# Covering the glutamine-rich face of a TfoX C-terminal domain with a nanobody

## The surface being covered

The binder sits across a face built from helices and the loops that join them. Much of this face is polar and rich in glutamine, but a small oily patch of alanine and leucine lies within it, and a flexible glycine-containing loop runs along one side. A good partner therefore has to bury some greasy surface and also satisfy many polar groups. The target is the TfoX C-terminal domain-containing protein from Gimesia. Every structure and every verdict on binding here comes from computation, and none has been measured.

Target sequence: MAADALQDSIPIEKLRNLGPKSAHWLQQVGIRTCGDLKQTGAVAAYLLVKQQQTRCSLNLLYALQGALTGVHWNQLTEKTRQQLRAEARSE

The binder is a nanobody, numbered sequentially along the chain shown.

Starting binder: QVQLVESGGGVVQTGDSLMLSCTVSGHTFSRAVIGWFRQTPRKQREFVAAIDWTDGSTIYGNSVKGRFTVSRDNAKNMVYLRMNSLKPEDTAVYFCAVGPAVGNLAPEPIMYIYWGQGTQVTVSS

Predicted starting complex, target first:
Amino acid sequence: MAADALQDSIPIEKLRNLGPKSAHWLQQVGIRTCGDLKQTGAVAAYLLVKQQQTRCSLNLLYALQGALTGVHWNQLTEKTRQQLRAEARSE
Amino acid sequence: QVQLVESGGGVVQTGDSLMLSCTVSGHTFSRAVIGWFRQTPRKQREFVAAIDWTDGSTIYGNSVKGRFTVSRDNAKNMVYLRMNSLKPEDTAVYFCAVGPAVGNLAPEPIMYIYWGQGTQVTVSS
Repeated sequence: MAADALQDSIPIEKLRNLGPKSAHWLQQVGIRTCGDLKQTGAVAAYLLVKQQQTRCSLNLLYALQGALTGVHWNQLTEKTRQQLRAEARSE
Repeated sequence: QVQLVESGGGVVQTGDSLMLSCTVSGHTFSRAVIGWFRQTPRKQREFVAAIDWTDGSTIYGNSVKGRFTVSRDNAKNMVYLRMNSLKPEDTAVYFCAVGPAVGNLAPEPIMYIYWGQGTQVTVSS
């Protein structure tokens, strides 16, 4: 209960699945805390970063989703990964 | 799937009013911001106005403040730009765009992920 409020203020560089490079990329688009990431969502955050970073891959998308749900990105189901990829495609 | 369609552009006279519309559909952002930008052939894209889809808060570029009003109709998936007291300097292609709300509304184009095709507004003397 109380830990949820503290979790929102946690800096993005402290979240699991995210290394220093990806944290830096997120900060450049205004995503500085766990709360910012929760409000933005994994797909939207990935798309913002991808607009600016040529090295950005789908691994970031999976890492962001895992960070939000409290699991390591390699534990995401294939169904979840497919849903994330579908949402990330623009027409 | 994501579609932004501007309409309402045209040729008007100095001092006239004009209303642009933007239909926004297909995005999955939990909280969206819709912005209006404009561009002439020799200049960088200029921020005009933005509106938070959820709470209706707005920001305006300095060159249009007091003359332009952005508004939304959630039921119709529409955002409007009412332009009053038009000047020849307002002549441009006007674009609507949608991005996720990240903190406060941002006038920066990089905060917008999907863009419409644009509609021409020409203000003659």

At the start, CDR3 does most of the work. Binder Pro100 and Ile113 cover the oily patch of target Ala44, Leu47 and Leu48, with Thr40 at its edge. Binder Val102 rests on target Gly30, and Met111 on Val29. The backbones of binder Ala101 and Ile110 hydrogen-bond to target Gln39 and Gln51. From CDR1, Phe29 touches Ala44 and the Ser30 side chain bonds to the backbone of Gln39. Framework residue Gln1 lies against Glu91.

## The glycine loop, the CDR1 edge and the oily patch

Round 1 is V102I + G103T + I110Q. Binder Val102 sits against target Gly30, Gly103 has no lasting partner, and the backbone of Ile110 bonds to Gln51. The interaction between the target and this variant is predicted to suffer, so the starting design remains the running best. The new complex is not modelled reliably enough to read contacts from it. Swapping an oily isoleucine for a polar glutamine may be part of the cost, but the three mutations cannot be separated.

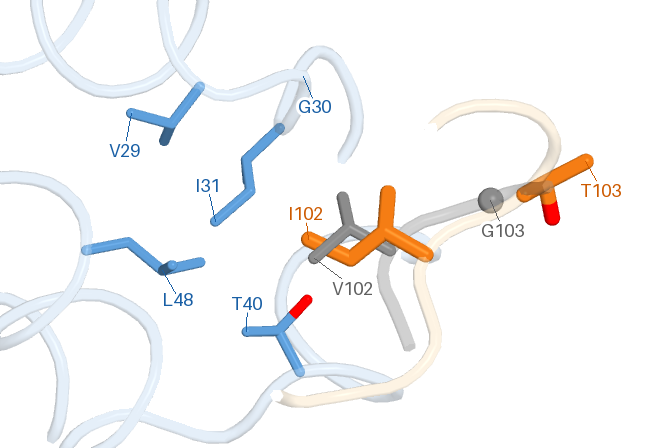
V102I and G103T near target Val29, Gly30, Ile31, Thr40 and Leu48, with old side chains in gray, new ones in orange and target residues in blue. Throughout, dashed lines are the polar contacts of just the one model drawn; the text counts only contacts that most of the models share.

Round 2 is S30K alone. The Ser30 side chain in CDR1 hydrogen-bonds to the backbone of target Gln39. It is the S30K variant whose binding to the target is assessed here, and that binding is predicted to be stronger than that of the running best. Lys30 is carried forward. Its side chain now bonds to the backbone of target Lys38, while Ile110 gains packing on Gln51 and Tyr114 on Glu91. The longer side chain probably helps by reaching a different stretch of backbone.

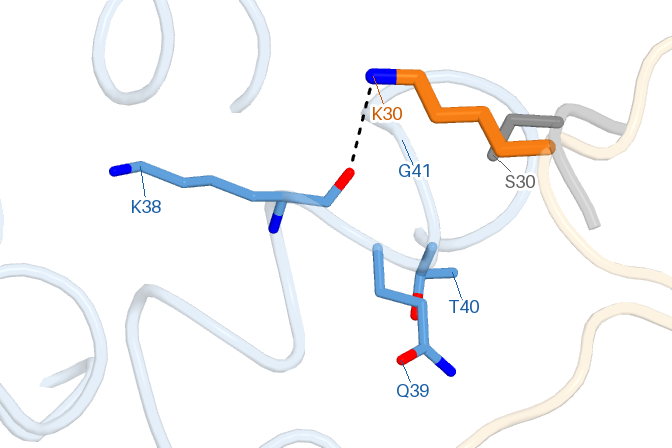
S30K beside target Lys38, Gln39, Thr40 and Gly41.

Round 3 is V102T + Y112A. Binder Val102 now lies against both Gly30 and Ile31 of the target, while Tyr112 only comes near Gln51. If I had to sum up V102T + Y112A in a word, it'd be worse, and by a large predicted margin. The running best stands. No dependable arrangement emerges for the variant. Threonine is more polar than valine, and alanine removes an aromatic ring; either loss could matter, and this round does not say which.

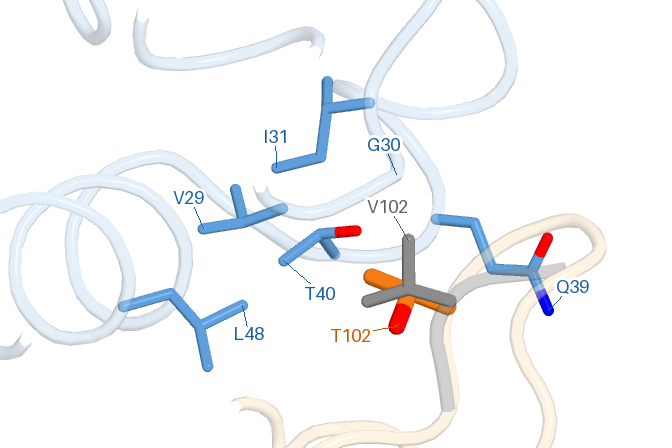
V102T near target Val29, Gly30, Ile31, Gln39, Thr40 and Leu48.

Round 4 is F29L + R31F + P100D. Binder Phe29 touches target Ala44, Arg31 is loosely near Gln39, and Pro100 covers Thr40, Ala44 and Leu48. What this combination does, basically, is cut predicted binding heavily, and none of it is kept. The modelled contacts are too uncertain to interpret. A likely contributor is the negative charge of Asp100, which suits an oily patch poorly, though the two CDR1 mutations may share the blame.

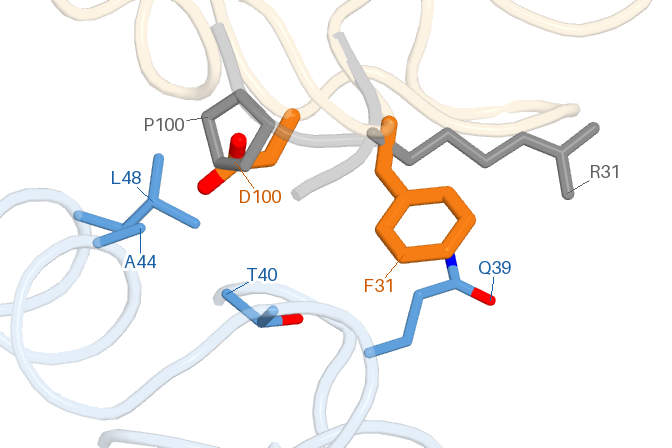
P100D and R31F laid onto the earlier design's pose, near target Gln39, Thr40, Ala44 and Leu48.

## Charge along CDR3, and the tyrosine near Gln51

Round 5 is A101K + G103R. The backbone of binder Ala101 bonds to target Gln39, and Gly103 merely sits close to that same residue. A101K + G103R leaves the binder a stronger binder, by prediction, and both mutations are carried forward. Lys101 keeps the backbone bond. Arg103 packs on target Asp36 and forms a salt bridge with it, despite lying close to the like-charged Arg32. Tyr114 also gains packing on Ser90. The new pairing of opposite charges is the likeliest source of the gain, but Lys101 has not been tested apart from it.

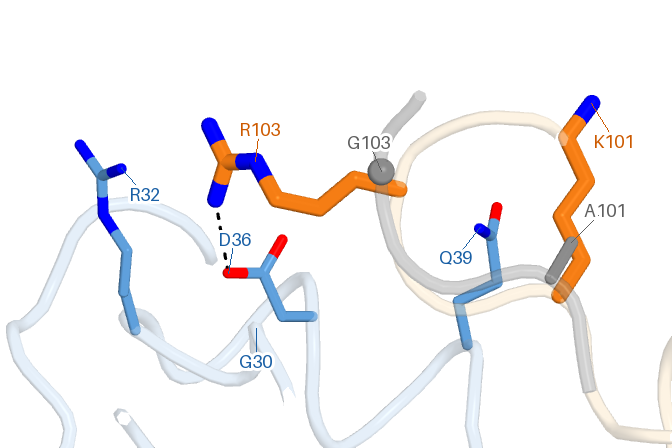
G103R and A101K near target Gly30, Arg32, Asp36 and Gln39.

Round 6 is K30D + Y112R. Binder Lys30 is in loose contact with target Lys38, Gln39 and Gly41, and Tyr112 is near Gln51. Mutation: K30D + Y112R; predicted binding call: far weaker than the running best, which is unchanged. The variant's placement is too unsure to supply contacts. Aspartate might have been expected to suit Lys38, so charge alone does not account for the result. Its shorter reach, or the loss of the tyrosine, may.

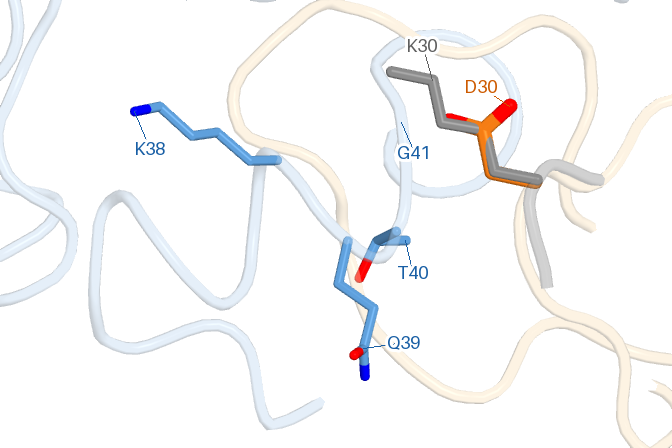
K30D laid onto the earlier design's pose, near target Lys38, Gln39, Thr40 and Gly41.

Round 7 is Y112Q alone, again at the tyrosine that only grazes target Gln51. The interaction between the target and the Y112Q variant suffers badly in the prediction, and Tyr112 stays. There is no trustworthy view of Gln112 at the interface. Because nothing else changes, the loss belongs to this position. The tyrosine appears to matter more than its few contacts suggest, and they do not explain why.

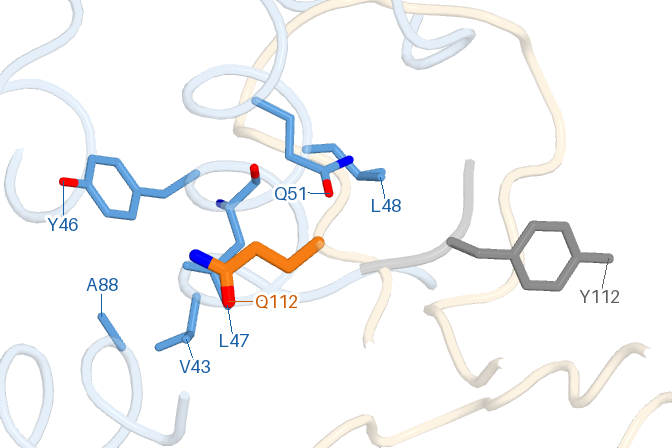
Y112Q laid onto the earlier design's pose, near target Val43, Tyr46, Leu47, Leu48, Gln51 and Ala88.

Round 8 is K30S + K101A + M111F. Lys30 lies loosely by target Lys38, Gln39 and Gly41, Lys101 bonds to Gln39 through its backbone, and Met111 packs on Val29. It is this triple variant whose binding to the target is assessed here, and that binding is predicted to be far weaker than that of the running best. Nothing is carried forward. Ser30 is left near Gln39 only, Ala101 keeps the backbone bond, and Phe111 still covers Val29, while Val102 loses its packing on Ile31. These small changes do not explain so large a drop, and the mutations cannot be ranked.

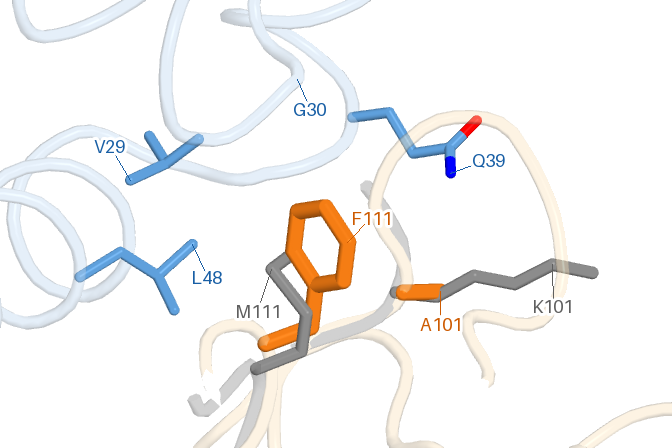
M111F and K101A near target Val29, Gly30, Gln39 and Leu48.

Round 9 is I113T alone. Binder Ile113 packs on target Leu47 and Leu48. If I had to sum up I113T in a word, it'd be worse: the predicted loss is large, and Ile113 is retained. The contacts of Thr113 cannot be placed with confidence. Threonine is smaller and more polar than isoleucine, so it probably makes a poorer partner for the two leucines.

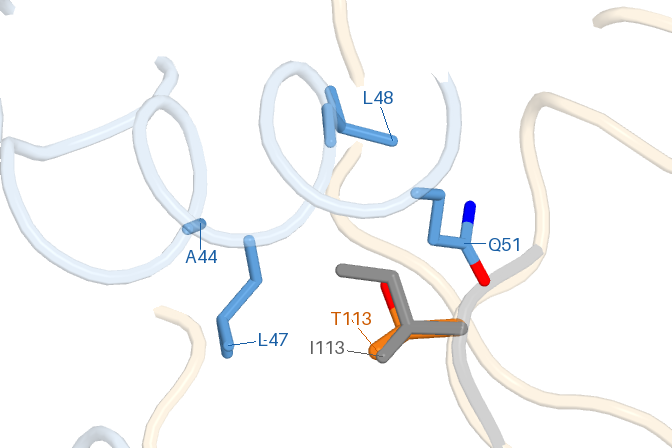
I113T laid onto the earlier design's pose, near target Ala44, Leu47, Leu48 and Gln51.

## The Glu91 end and the middle of CDR3

Round 10 is Y114S alone. Binder Tyr114 packs on target Ser90 and Glu91. What Y114S does, basically, is leave predicted binding about as it was, so the running best keeps its tyrosine. The Ser114 side chain bonds to the backbone of Glu91. Elsewhere, Thr28 gains hydrogen bonds to Glu91 through both its backbone and its side chain, and Phe29 packs on the same residue. These new contacts probably offset the lost aromatic surface.

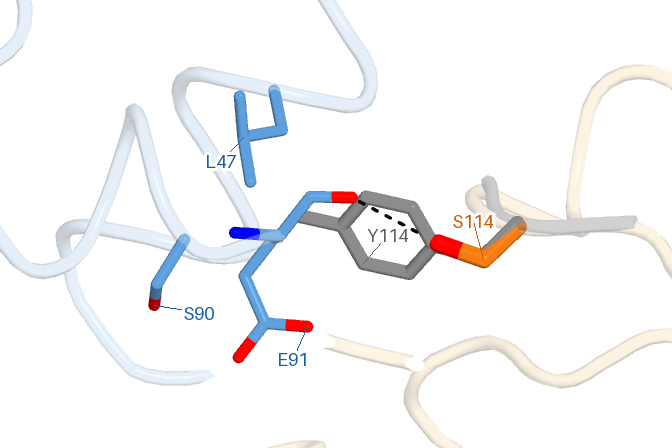
Y114S near target Leu47, Ser90 and Glu91.

Round 11 is G26H + R103Y. Binder Gly26 has no lasting contact, while Arg103 packs on target Asp36 and forms a salt bridge with it, close to Arg32. G26H + R103Y leaves the binder a weaker binder, by prediction, and is set aside. His26 finds no steady partner either, and Tyr103 is only loosely near Asp36 and Gln39. Losing the charge pair is the likely reason, though the two mutations were made together.

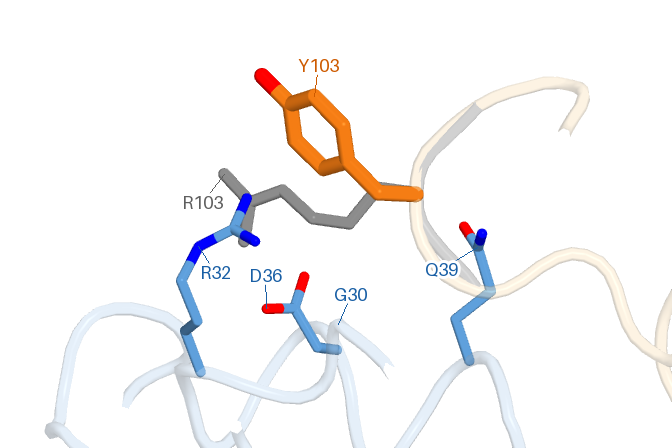
R103Y near target Gly30, Arg32, Asp36 and Gln39.

Round 12 is P100G + M111Q + Y112F. Binder Pro100 covers target Thr40, Ala44 and Leu48, Met111 packs on Val29, and Tyr112 is near Gln51. Mutation: P100G + M111Q + Y112F; predicted binding call: greatly weakened relative to the running best, which stays in place. The resulting interface cannot be read reliably. Two oily contacts give way to a bare glycine and a polar glutamine, which may account for much of the loss, but no single change can be singled out.

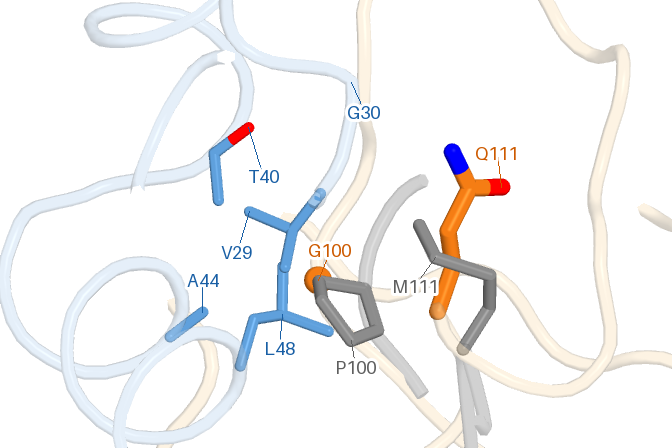
P100G and M111Q near target Val29, Gly30, Thr40, Ala44 and Leu48.

Round 13 is Y112F alone. Tyr112 still only skims target Gln51. The interaction between the target and the Y112F variant is predicted to suffer, plainly though not drastically, and the tyrosine remains. Phe112 makes a backbone hydrogen bond to Gln51, so the listed contacts do not explain the decline. As the ring is kept and only the hydroxyl goes, that hydroxyl probably has some value.

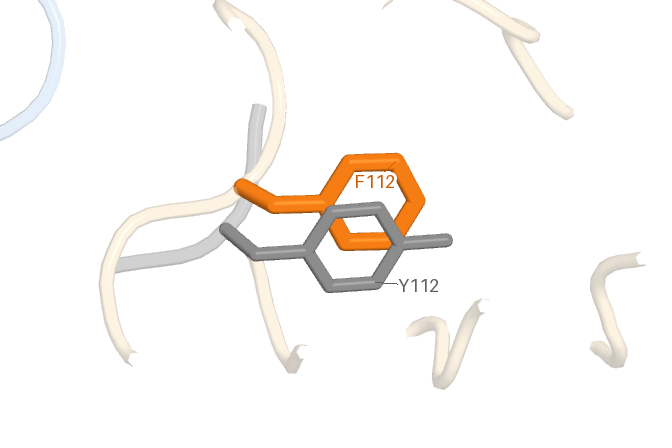
Y112F, with no target residue close enough to be drawn.

## The side facing Gln28, Val29 and Gln52

Round 14 is F29I + L105R + I110M. Binder Phe29 packs on target Ala44, and Leu105 has no lasting contact. Ile110 packs on Gln52 and bonds to Gln51 through its backbone. It is this triple variant whose binding to the target is assessed here, and that binding is predicted to be stronger than that of the running best. All three mutations are carried forward.

Ile29 makes no steady contact, but the Arg105 side chain bonds to the backbone of target Gln28 and packs on Val29 and Gly30. Met110 keeps the Gln51 bond and the Gln52 packing and adds Val29. Arg31 gains Gln39 and Ile113 gains Ala44, while Val102 loses Ile31 and Tyr114 loses Ser90. The long, polar arginine is a plausible main source of the gain, though its share is not isolated.

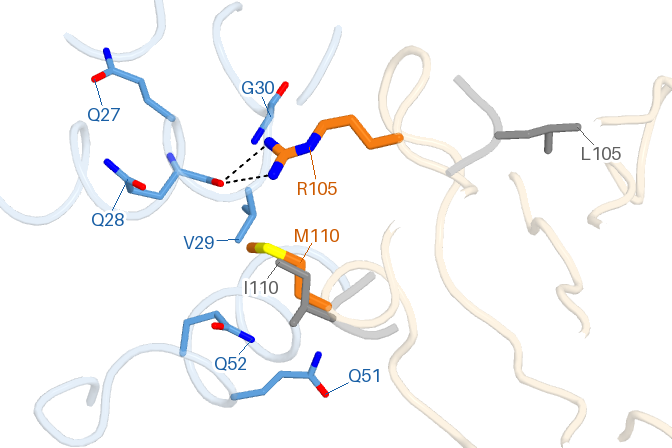
I110M and L105R near target Gln27, Gln28, Val29, Gly30, Gln51 and Gln52.

Round 15 is K101D alone. The backbone of binder Lys101 bonds to target Gln39. If I had to sum up K101D in a word, it'd be worse, with a large predicted loss, and Lys101 stays. Asp101 keeps the backbone bond, but Arg105 no longer packs on Val29. Reversing the charge is the likely cause, although the contacts do not show which partner feels it.

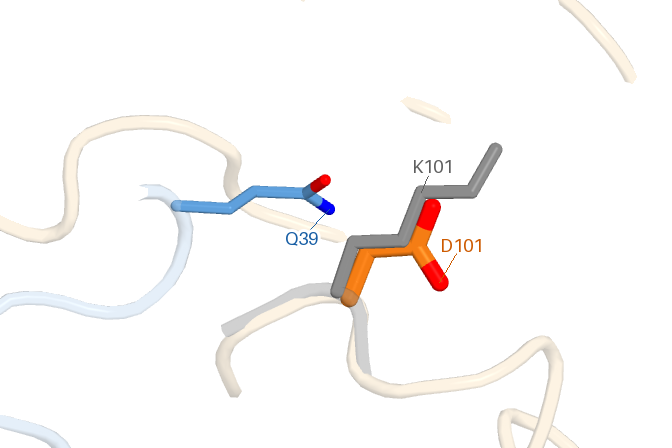
K101D near target Gln39.

Round 16 is R103G + M110I. Arg103 pairs with target Asp36 and now packs on Arg32. Met110 packs on Val29 and Gln52 and bonds to Gln51 through its backbone. What R103G + M110I does, basically, is reduce predicted binding severely, so neither is kept. Gly103 is only loosely near Asp36 and Gln39. Ile110 keeps Gln51 and Gln52 but loses Val29, and Lys101 loses its backbone bond to Gln39. The missing salt bridge is a likely part of the damage, with the share due to Ile110 unknown.

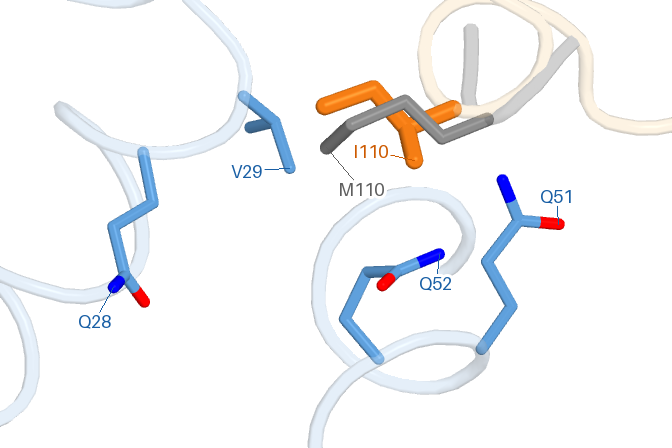
M110I near target Gln28, Val29, Gln51 and Gln52.

Round 17 is K101T + V102Y + R105L. Lys101 bonds to target Gln39 through its backbone, and Val102 packs on Gly30. The Arg105 side chain bonds to the backbone of Gln28 and packs on Val29 and Gly30. K101T + V102Y + R105L leaves the binder a far weaker binder, by prediction, and is not carried forward. The variant's contacts are not resolved with any certainty. Leu105 cannot replace the arginine's side-chain hydrogen bond, which may contribute, but the other two mutations are entangled with it.

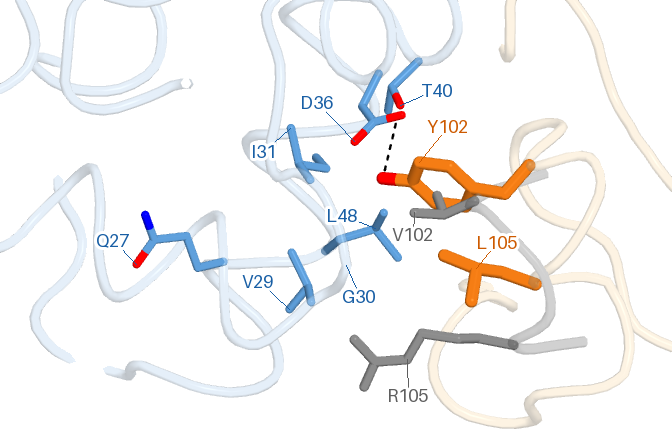
V102Y and R105L near target Gln27, Val29, Gly30, Ile31, Asp36, Thr40 and Leu48.

## The resulting binder

The overall best is the design from round 14, carrying F29I, S30K, A101K, G103R, L105R and I110M. Its binding is predicted to be far better than that of the start, and its modelled interface is confident. In that model, Val2 also packs on target Ser90 and Glu91, and Thr28 hydrogen-bonds to Glu87.

Final binder: QVQLVESGGGVVQTGDSLMLSCTVSGHTIKRAVIGWFRQTPRKQREFVAAIDWTDGSTIYGNSVKGRFTVSRDNAKNMVYLRMNSLKPEDTAVYFCAVGPKVRNRAPEPMMYIYWGQGTQVTVSS

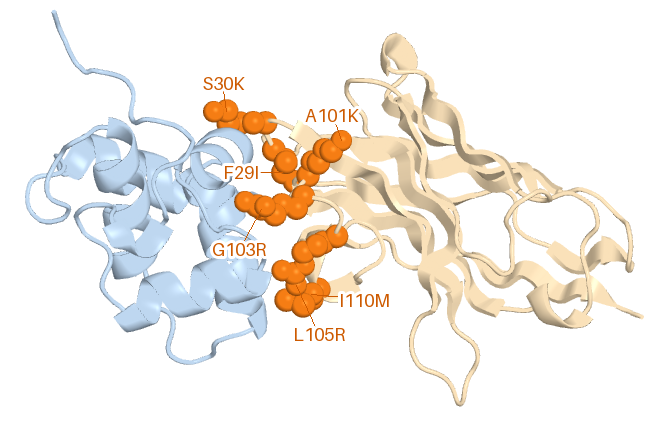
The whole final complex, with the target in pale blue, the binder in pale orange and the side chains that differ from the start as orange spheres.

## What this target wants from a binder

The predictions favor an oily core in CDR3. Ile113 belongs against Leu47 and Leu48, and threonine alone there is costly. Pro100 over Thr40, Ala44 and Leu48, Val102 on Gly30 and Met111 on Val29 also look worth keeping. Every replacement tried at those three fails, but always in company, so the evidence is less direct.

Around that core, they favor long, positively charged side chains. Lys30 helps by itself. Arg103 suits Asp36, and both later replacements that break the salt bridge coincide with losses. Arg105 suits the backbone of Gln28, and Lys101 should not become aspartate. The individual gains from Lys101, Arg105 and Met110 remain unproven, because each arrived with other mutations.

Tyr112 deserves protection despite its sparse contacts: glutamine alone is far worse and phenylalanine alone is worse. Position 114 is more forgiving, since serine does about as well as tyrosine. The predictions advise against placing acidic or strongly polar groups on the oily patch, shortening the arginine that meets Asp36, or judging a residue only by how many contacts it shows.